Q: How can a nanobody grip a mostly helical surface where greasy side chains lie among charged and polar ones? The site belongs to ribonuclease VapC from an unclassified Candidatus Micrarchaeota.

Target: MDYVDANIIIYAFLDEGAKSEACKRLLTDADLVTSSLSLDEVAYKLFKKVSPAFASTALKILLSSPRLAIVPFQHEHFSVFTELVESGIYPRDAVHAATALKSNCKFIYSEDGDFDRLSIPRKTPW

Starting nanobody: DVQLVESGGGLVQPGGSLRLSCAASGRTISTDVMGWFRQAPGKEREFVVAILWDGKTFDAVSLEGRFTISRDNAKNTVYLQINSLRPEDTAVYYCASAGPGGDVLRLFLKDADYWGQGTLVTVSS

A model of the two together, with the target as the first chain:
Amino acid sequence: MDYVDANIIIYAFLDEGAKSEACKRLLTDADLVTSSLSLDEVAYKLFKKVSPAFASTALKILLSSPRLAIVPFQHEHFSVFTELVESGIYPRDAVHAATALKSNCKFIYSEDGDFDRLSIPRKTPW
Amino acid sequence: DVQLVESGGGLVQPGGSLRLSCAASGRTISTDVMGWFRQAPGKEREFVVAILWDGKTFDAVSLEGRFTISRDNAKNTVYLQINSLRPEDTAVYYCASAGPGGDVLRLFLKDADYWGQGTLVTVSS
């Protein structure tokens, strides 16, 4: 399984050309893992960019997806998270990274080059 | 040749009701994820409601439960019941199929395999 960050999900919902189309294909065709933090980030962006009602609809549909496992951030993630923060990774990225590591993900789907500092390789859907 | 043909649009008064039909030909839609979208003048096409093969439905929160999808597999047809019509419901309504399976996300992301030509609903003020 591969990890997907919030920005990849946001690109899929905002119709922005080739990046958006690649992100839509990833979300509908692959078995993916993400953090519960990603749902907050997606909701915030859609709330601001579109509307509260659209954000609510999008969240309900994401939660219904059988191909997207949403992993709650729990105490088991904190030792890895703390080490990542100590190494200089921004705390929000460290939540995603810790979740990907504890979920045994092979790749992280993200446009954010800060993830290149991790042992897990990063790629984009495009 | 797969076709989705919407019908039942027209002019209605505020507070009224309307039932749209989407008849499919060229494939059986009984196991498809089916949905309705609408496009008001000058706006992007937006999600209204979807139905899965098992009858589970998802509707846009902004529409306040006024839109109900149903399916008649014997007629290879899906319906949209629109209640308590408002002037802002004026739009071209489109039927869509995302194919077989249980993932409504494809419809929500507008990644449907088939689209109808649309039927116009006009709500007078």

A: It has to bury surface without stranding polar groups away from water. All structures and binding effects here are computed, not measured. Numbering is sequential along each chain, without an antibody scheme. Mutations are the binder's, and the residues they touch are the target's.

Q: In CDR2, Phe58 rests on Ser64. In CDR3, Phe108 meets Phe13, Phe54, Thr57, Ala58 and Ile61, while Asp111 grazes Thr28. Would binding stay the same with Phe58Tyr + Phe108Leu + Asp111Met?

A: No, it is predicted to increase, and this mutant becomes the reference for further mutations. Tyr58 moves onto Thr57 and Ile61, Leu108 keeps all its predecessor's partners but Thr57, and Met111 lies against Lys24 and Arg25. Binder Asp59 gains a backbone hydrogen bond to Thr57. Methionine may suit the long carbon stems of the basic residues, though no mutation can be credited alone.

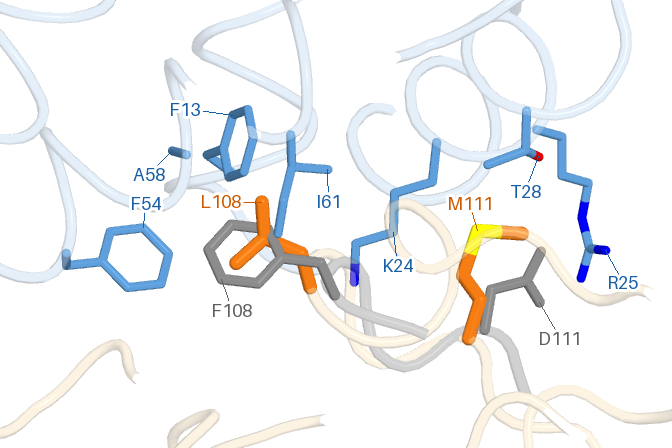
Phe108Leu + Asp111Met, old side chains gray and new ones orange, with target residues including Phe13, Lys24, Arg25 and Phe54 in blue. Dashes in these pictures mark polar contacts in a single prediction; a bond that most other predictions lack is treated as absent in the text.

Q: In CDR3, Asp103 brushes Ser65 and Pro66, Val104 touches Ile61, and Leu108 covers the Phe13 and Phe54 patch. Is Asp103Gly + Val104Ile + Leu108Lys likely to reinforce the interaction?

A: No, it is predicted to undermine it severely. No reliable pose emerges, plausibly because lysine brings charge into a nonpolar patch.

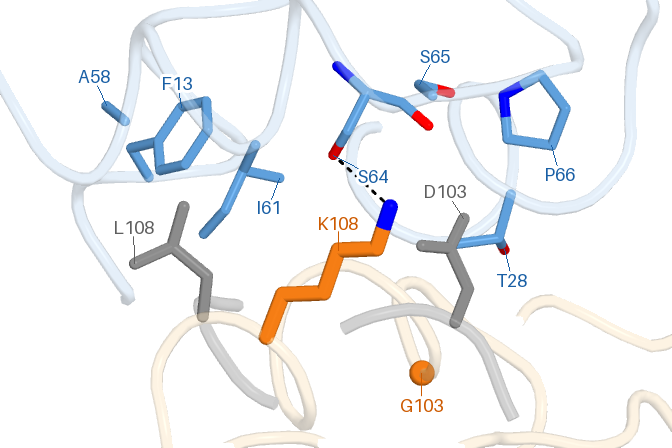
Leu108Lys + Asp103Gly with target Phe13, Ile61, Ser65 and Pro66.

Q: CDR3's Arg106 leans on Thr28, and Met111 on Lys24 and Arg25. Is Arg106His + Met111Asp a gain, a loss or neutral?

A: A large predicted loss. His106 still touches Thr28. Asp111 forms a salt bridge with Arg25 but sits near Glu21, so repulsion and lost packing may outweigh the pairing.

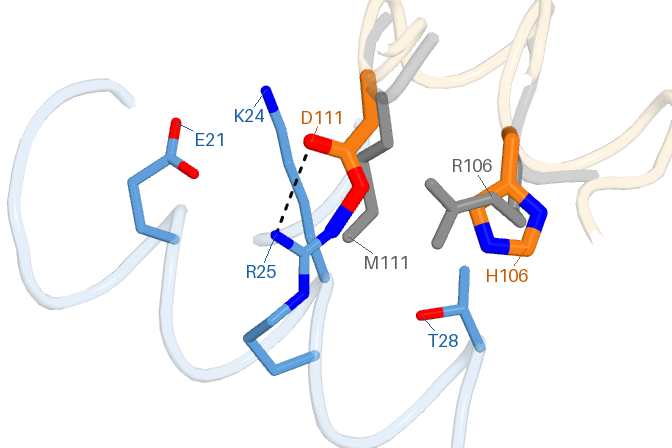
Met111Asp + Arg106His with target Glu21, Arg25 and Thr28.

Q: CDR2's Asp59 has its backbone bond to Thr57, and Leu108 fills the aromatic patch. Does Asp59Pro + Leu108Asp enhance, reduce or preserve affinity?

A: It sharply reduces predicted affinity, leaving no dependable placement. Burying a carboxylate is probably costly, and proline may disturb the backbone bond.

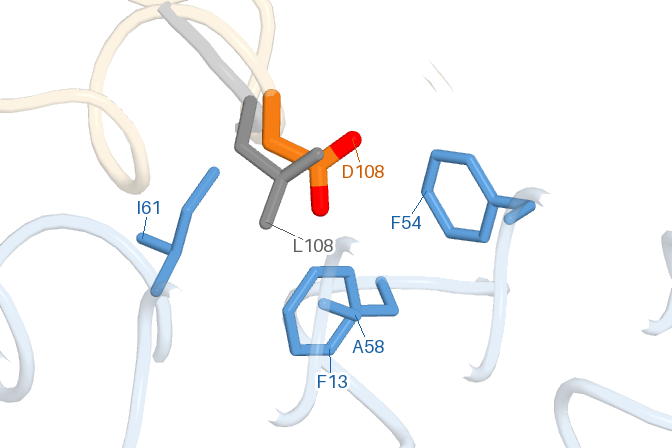
Leu108Asp, laid onto the reference pose, with target Phe13, Phe54, Ala58 and Ile61.

Q: Asp103 skims Ser65 and Pro66, Leu108 sits in its patch, and CDR3's Lys110 has no steady partner. Does Asp103Leu + Leu108Ile + Lys110Thr bind worse than the reference?

A: Yes, far worse in the prediction. Leu103 reaches Thr28, Pro66 and Arg67, Ile108 adds Thr57, and Thr110 grazes Lys24. However, binder Tyr58 shifts to Ser64 and binder Asp59 loses its bond, so the added contacts may come at CDR2's expense.

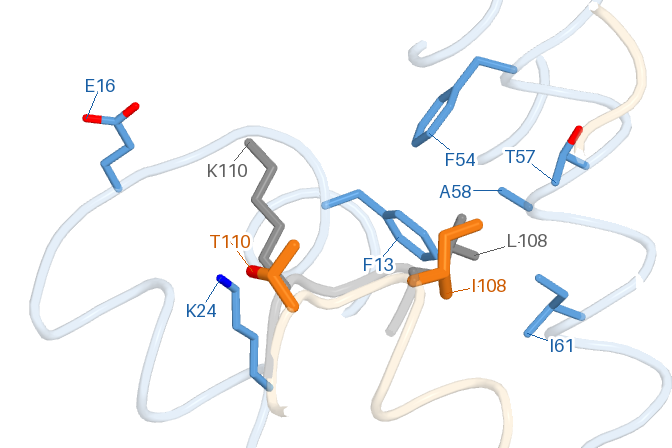
Leu108Ile + Lys110Thr with target Phe13, Lys24, Phe54 and Thr57.

Q: Asp59Ser + Leu108Val alters the residue bonded to Thr57 and the one touching Phe13, Phe54, Ala58 and Ile61. Would binding hold steady?

A: No, computed binding falls steeply. Ser59 makes its backbone bond to Lys60 instead, and Val108 retains only Ile61. Valine seems too short to span the patch.

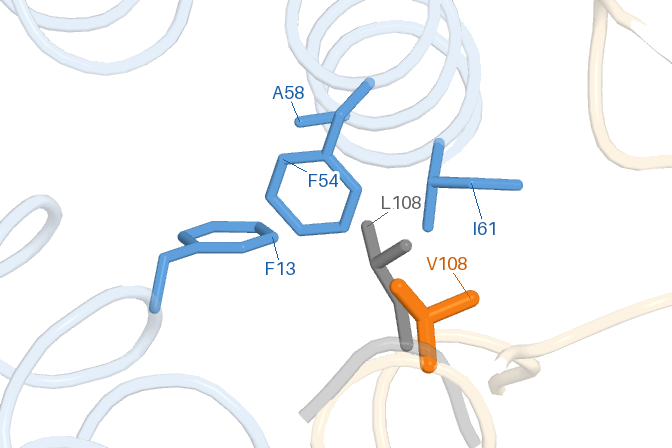
Leu108Val with target Phe13, Phe54, Ala58 and Ile61.

Q: Val104 touches Ile61. CDR3's Leu109 nestles among Ala12, Phe13, Lys24 and Leu27, with a backbone hydrogen bond to Lys24. Should Val104Trp + Leu109Asp strengthen the interaction?

A: No, it is expected to weaken it greatly, and the pose becomes uncertain. Aspartate probably suits leucine's nonpolar seat poorly, while tryptophan may crowd Ile61.

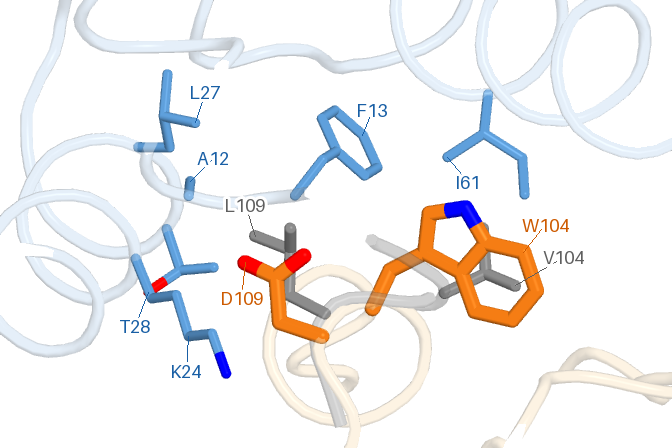
Leu109Asp + Val104Trp, laid onto the reference pose, with target Phe13, Lys24 and Ile61.

Q: CDR3's Leu105 contacts Leu27, Thr28, Ile61 and Leu62, while Lys110 lacks a stable contact. Gain, loss or neutral for Leu105Asn + Lys110Arg?

A: A heavy predicted loss, with no trustworthy pose. Asparagine is close to leucine in size, so its polarity is the likelier problem.

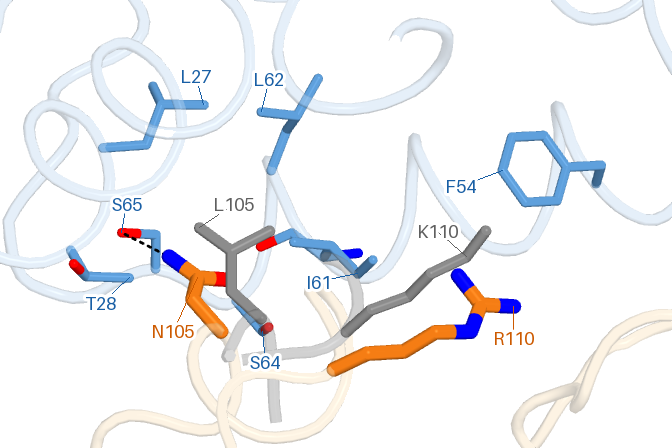
Leu105Asn + Lys110Arg with target Leu27, Thr28, Ile61 and Leu62.

Q: Leu105 lies against Ile61 and Leu62, Leu109 against Ala12 and Phe13, and both touch Leu27. How would you categorise Leu105Trp + Leu109Ile?

A: Strongly affinity-reducing, as modelled. The binder finds no convincing position although both residues remain hydrophobic, which suggests that bulk or branching matters too.

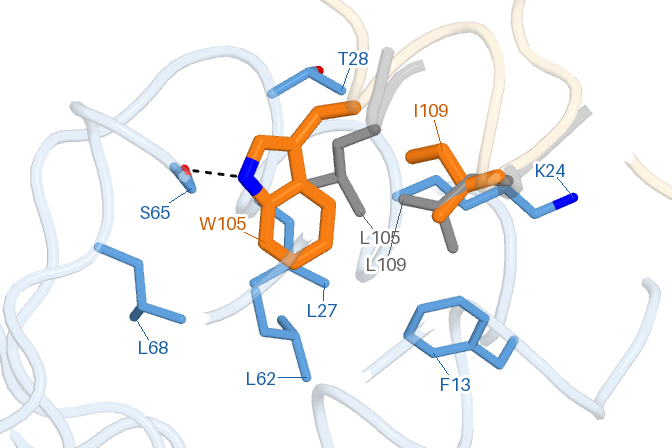
Leu105Trp + Leu109Ile with target Phe13, Lys24, Leu27 and Leu62.

Q: Asp59 bonds to Thr57 and Val104 rests on Ile61. Is Asp59Glu + Val104Leu, which adds a carbon to each, a worse binder?

A: Yes, it is predicted to be much worse. Leu104 keeps Ile61, but Glu59 has no lasting contact, and binder Tyr58 and Ala60 both leave Thr57. Disturbed seating around CDR2 may be responsible.

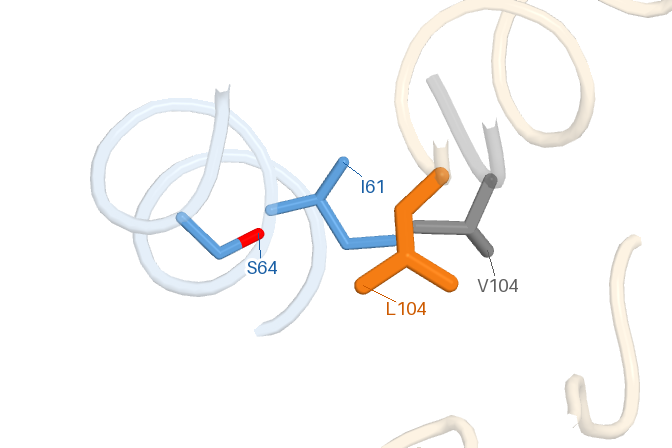
Val104Leu with target Ile61 and Ser64.

Q: Tyr58 covers Thr57 and Ile61, and Leu105 sits among Leu27, Thr28, Ile61 and Leu62. Would Tyr58Trp + Leu105Tyr leave binding unchanged?

A: No, predicted binding drops sharply and no clear pose remains. The larger rings may not fit around Ile61.

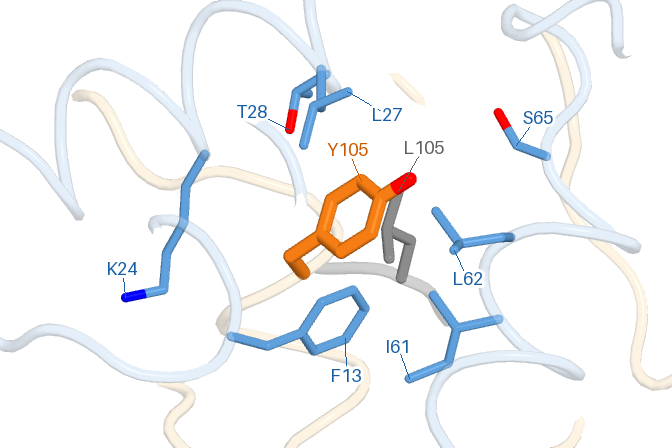
Leu105Tyr with target Leu27, Thr28, Ile61 and Leu62.

Q: Starting from those same contacts, is the gentler Tyr58Phe + Leu105Met likely to reinforce the interaction?

A: No, it is predicted to undermine it badly. Phe58 returns to Ser64, Met105 misses Leu27, and binder Asp59 loses its bond. The tyrosine hydroxyl may help position CDR2, but methionine's share cannot be separated.

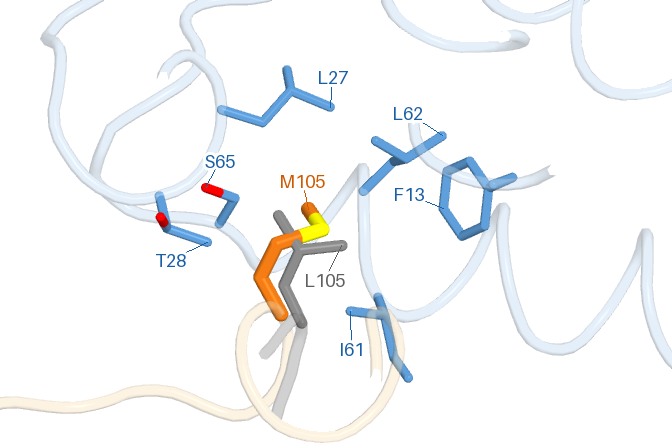
Leu105Met with target Leu27, Thr28, Ile61 and Leu62.

Q: Neither Trp53 in CDR2 nor Ala112 in CDR3 touches the target consistently. Is Trp53Pro + Ala112Pro a gain, a loss or neutral?

A: A predicted gain, and this mutant becomes the reference. Neither proline makes a steady contact, so contacts do not explain it. Proline restricts the backbone and might hold the loops in a useful shape.

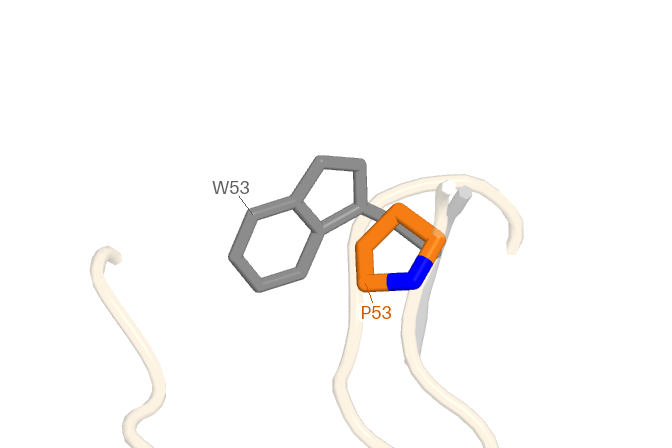
Trp53Pro, with no target residue close enough to draw.

Q: Leu109 touches Ala12, Phe13, Lys24 and Leu27, and Met111 lies along Lys24 and Arg25. Which affinity category fits Leu109Thr + Met111Glu?

A: Markedly reducing, by prediction, with no settled pose. Threonine probably underfills leucine's seat, and glutamate may be repelled by target Glu21 despite the basic residues nearby.

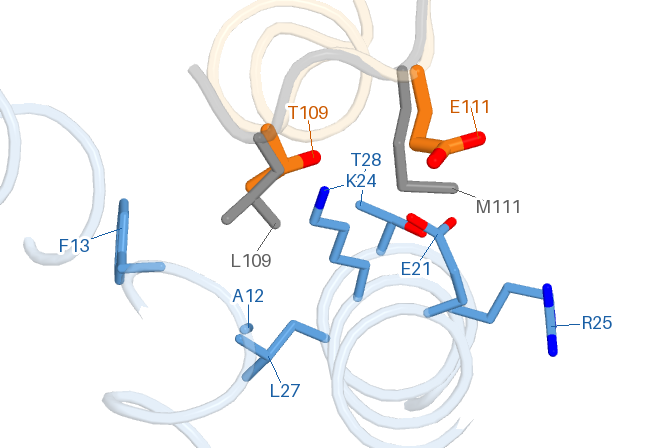
Leu109Thr + Met111Glu, laid onto the reference pose, with target Phe13, Glu21, Lys24 and Arg25.

Q: Leu109Gly + Met111Glu replaces the same pair flanking target Lys24. Does it bind worse than the reference?

A: Yes, computed binding is far worse, and the placement is again unreliable. Glycine removes the side chain and may loosen the loop, though the glutamate shared by both mutants could also be responsible.

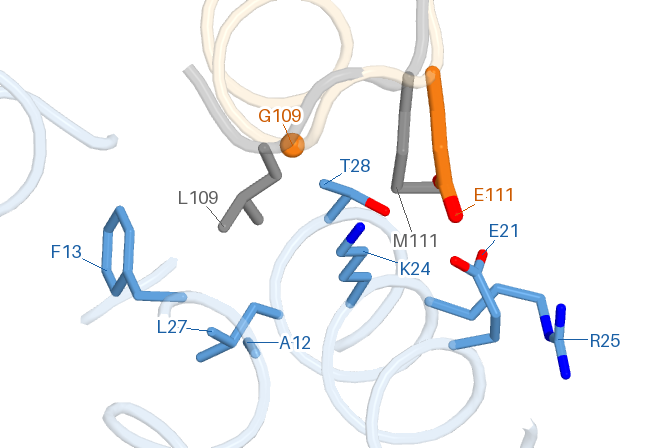
Leu109Gly + Met111Glu, laid onto the reference pose, with target Ala12, Phe13, Lys24 and Arg25.

Q: CDR3's Ala98 and Gly102 have no persistent target contacts. If Ala98Leu + Gly102Gln were the only difference, would binding stay the same?

A: No, it is predicted to rise, making this the reference. Neither new residue engages the target steadily, but binder Asp103 now packs and hydrogen-bonds with Ser65, while binder Leu105 gives up Leu27. An indirect reshaping of CDR3 is plausible.

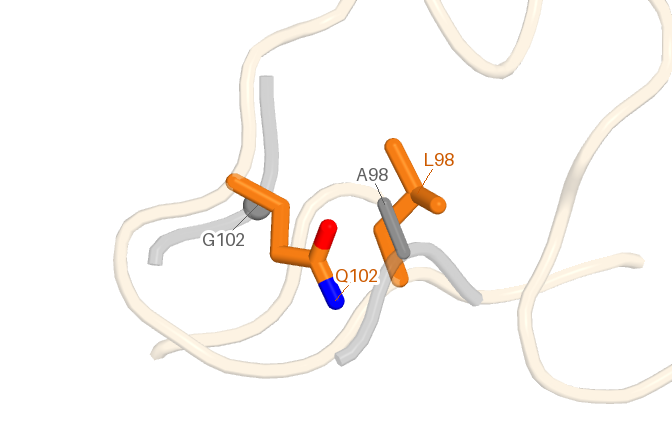
Ala98Leu + Gly102Gln, with no target residue near enough to show.

Q: Leu105 now touches Ile61 and Leu62, and Leu108 still covers the aromatic patch. Should Leu105Ile + Leu108Asp strengthen the interaction?

A: No, a large weakening is predicted, without a credible pose. As before, charge at binder position 108 is the main suspect, though isoleucine's branching may contribute.

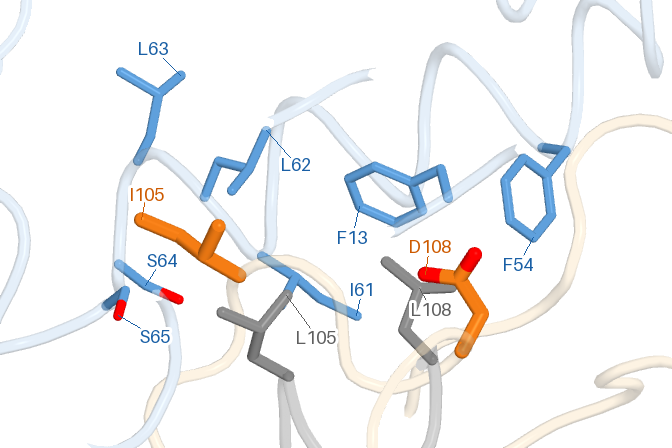
Leu108Asp + Leu105Ile, laid onto the reference pose, with target Phe13, Phe54, Ile61 and Leu62.

Q: Asp103 bonds to Ser65, Leu105 meets Ile61 and Leu62, and Met111 rests on Lys24. How would you label Asp103Gln + Leu105Asp + Met111Phe?

A: A large predicted loss, with the binding geometry unresolved. A carboxylate facing Ile61 and Leu62 is the likeliest cause, although three mutations come together.

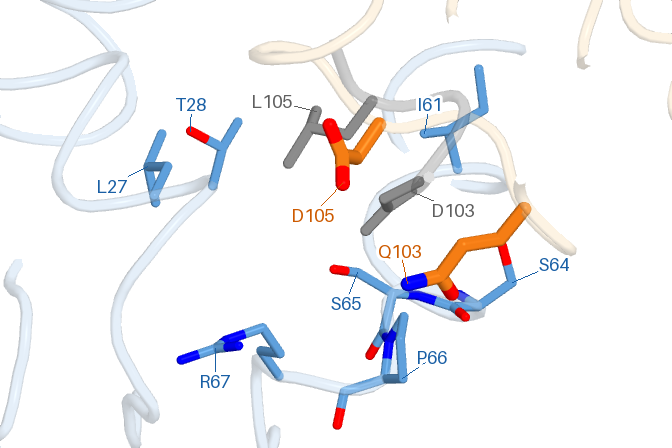
Leu105Asp + Asp103Gln, laid onto the reference pose, with target Leu27, Ile61, Ser65 and Pro66.

Q: Which design comes out best overall?

A: The one carrying Phe58Tyr + Phe108Leu + Asp111Met, Trp53Pro + Ala112Pro and Ala98Leu + Gly102Gln. It is predicted to bind far better than the start, with a confidently modelled interface.

Its sequence: DVQLVESGGGLVQPGGSLRLSCAASGRTISTDVMGWFRQAPGKEREFVVAILPDGKTYDAVSLEGRFTISRDNAKNTVYLQINSLRPEDTAVYYCASLGPGQDVLRLLLKMPDYWGQGTLVTVSS

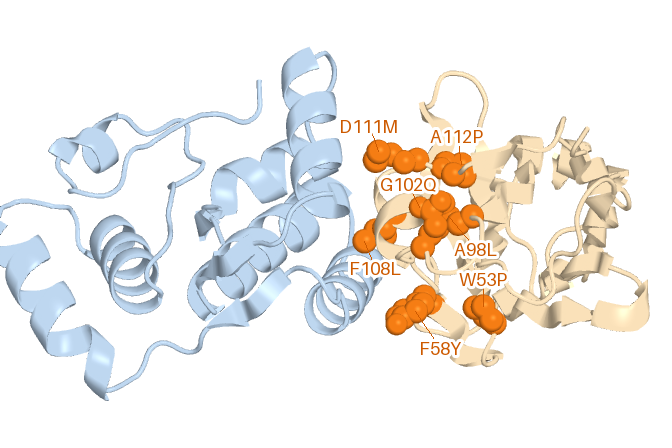
The whole final complex, target pale blue and binder pale orange, with side chains that differ from the start as orange spheres.

Q: What does this target want from a binder?

A: The predictions favor three CDR3 leucines: Leu105 on Ile61 and Leu62, Leu108 on Phe13, Phe54, Ala58 and Ile61, and Leu109 on Ala12, Phe13 and Lys24. Around them, the binder places a small nonpolar Val104 on Ile61, an uncharged Met111 on Lys24, Arg106 on Thr28 and a hydrogen-bonding Asp103 at Ser65. Binder Tyr58, Asp59 and Ala60 form a second grip around Thr57, combining packing with backbone hydrogen bonds. Pro53 with Pro112, and Leu98 with Gln102, appear to help the binder indirectly.

The predictions disfavor charged or polar replacements for the three leucines, hydrophobic replacements of different size or branching, acids at binder position 111, and mutations that pull Tyr58 off Thr57. Because every mutant combines mutations, each single-position preference remains an inference.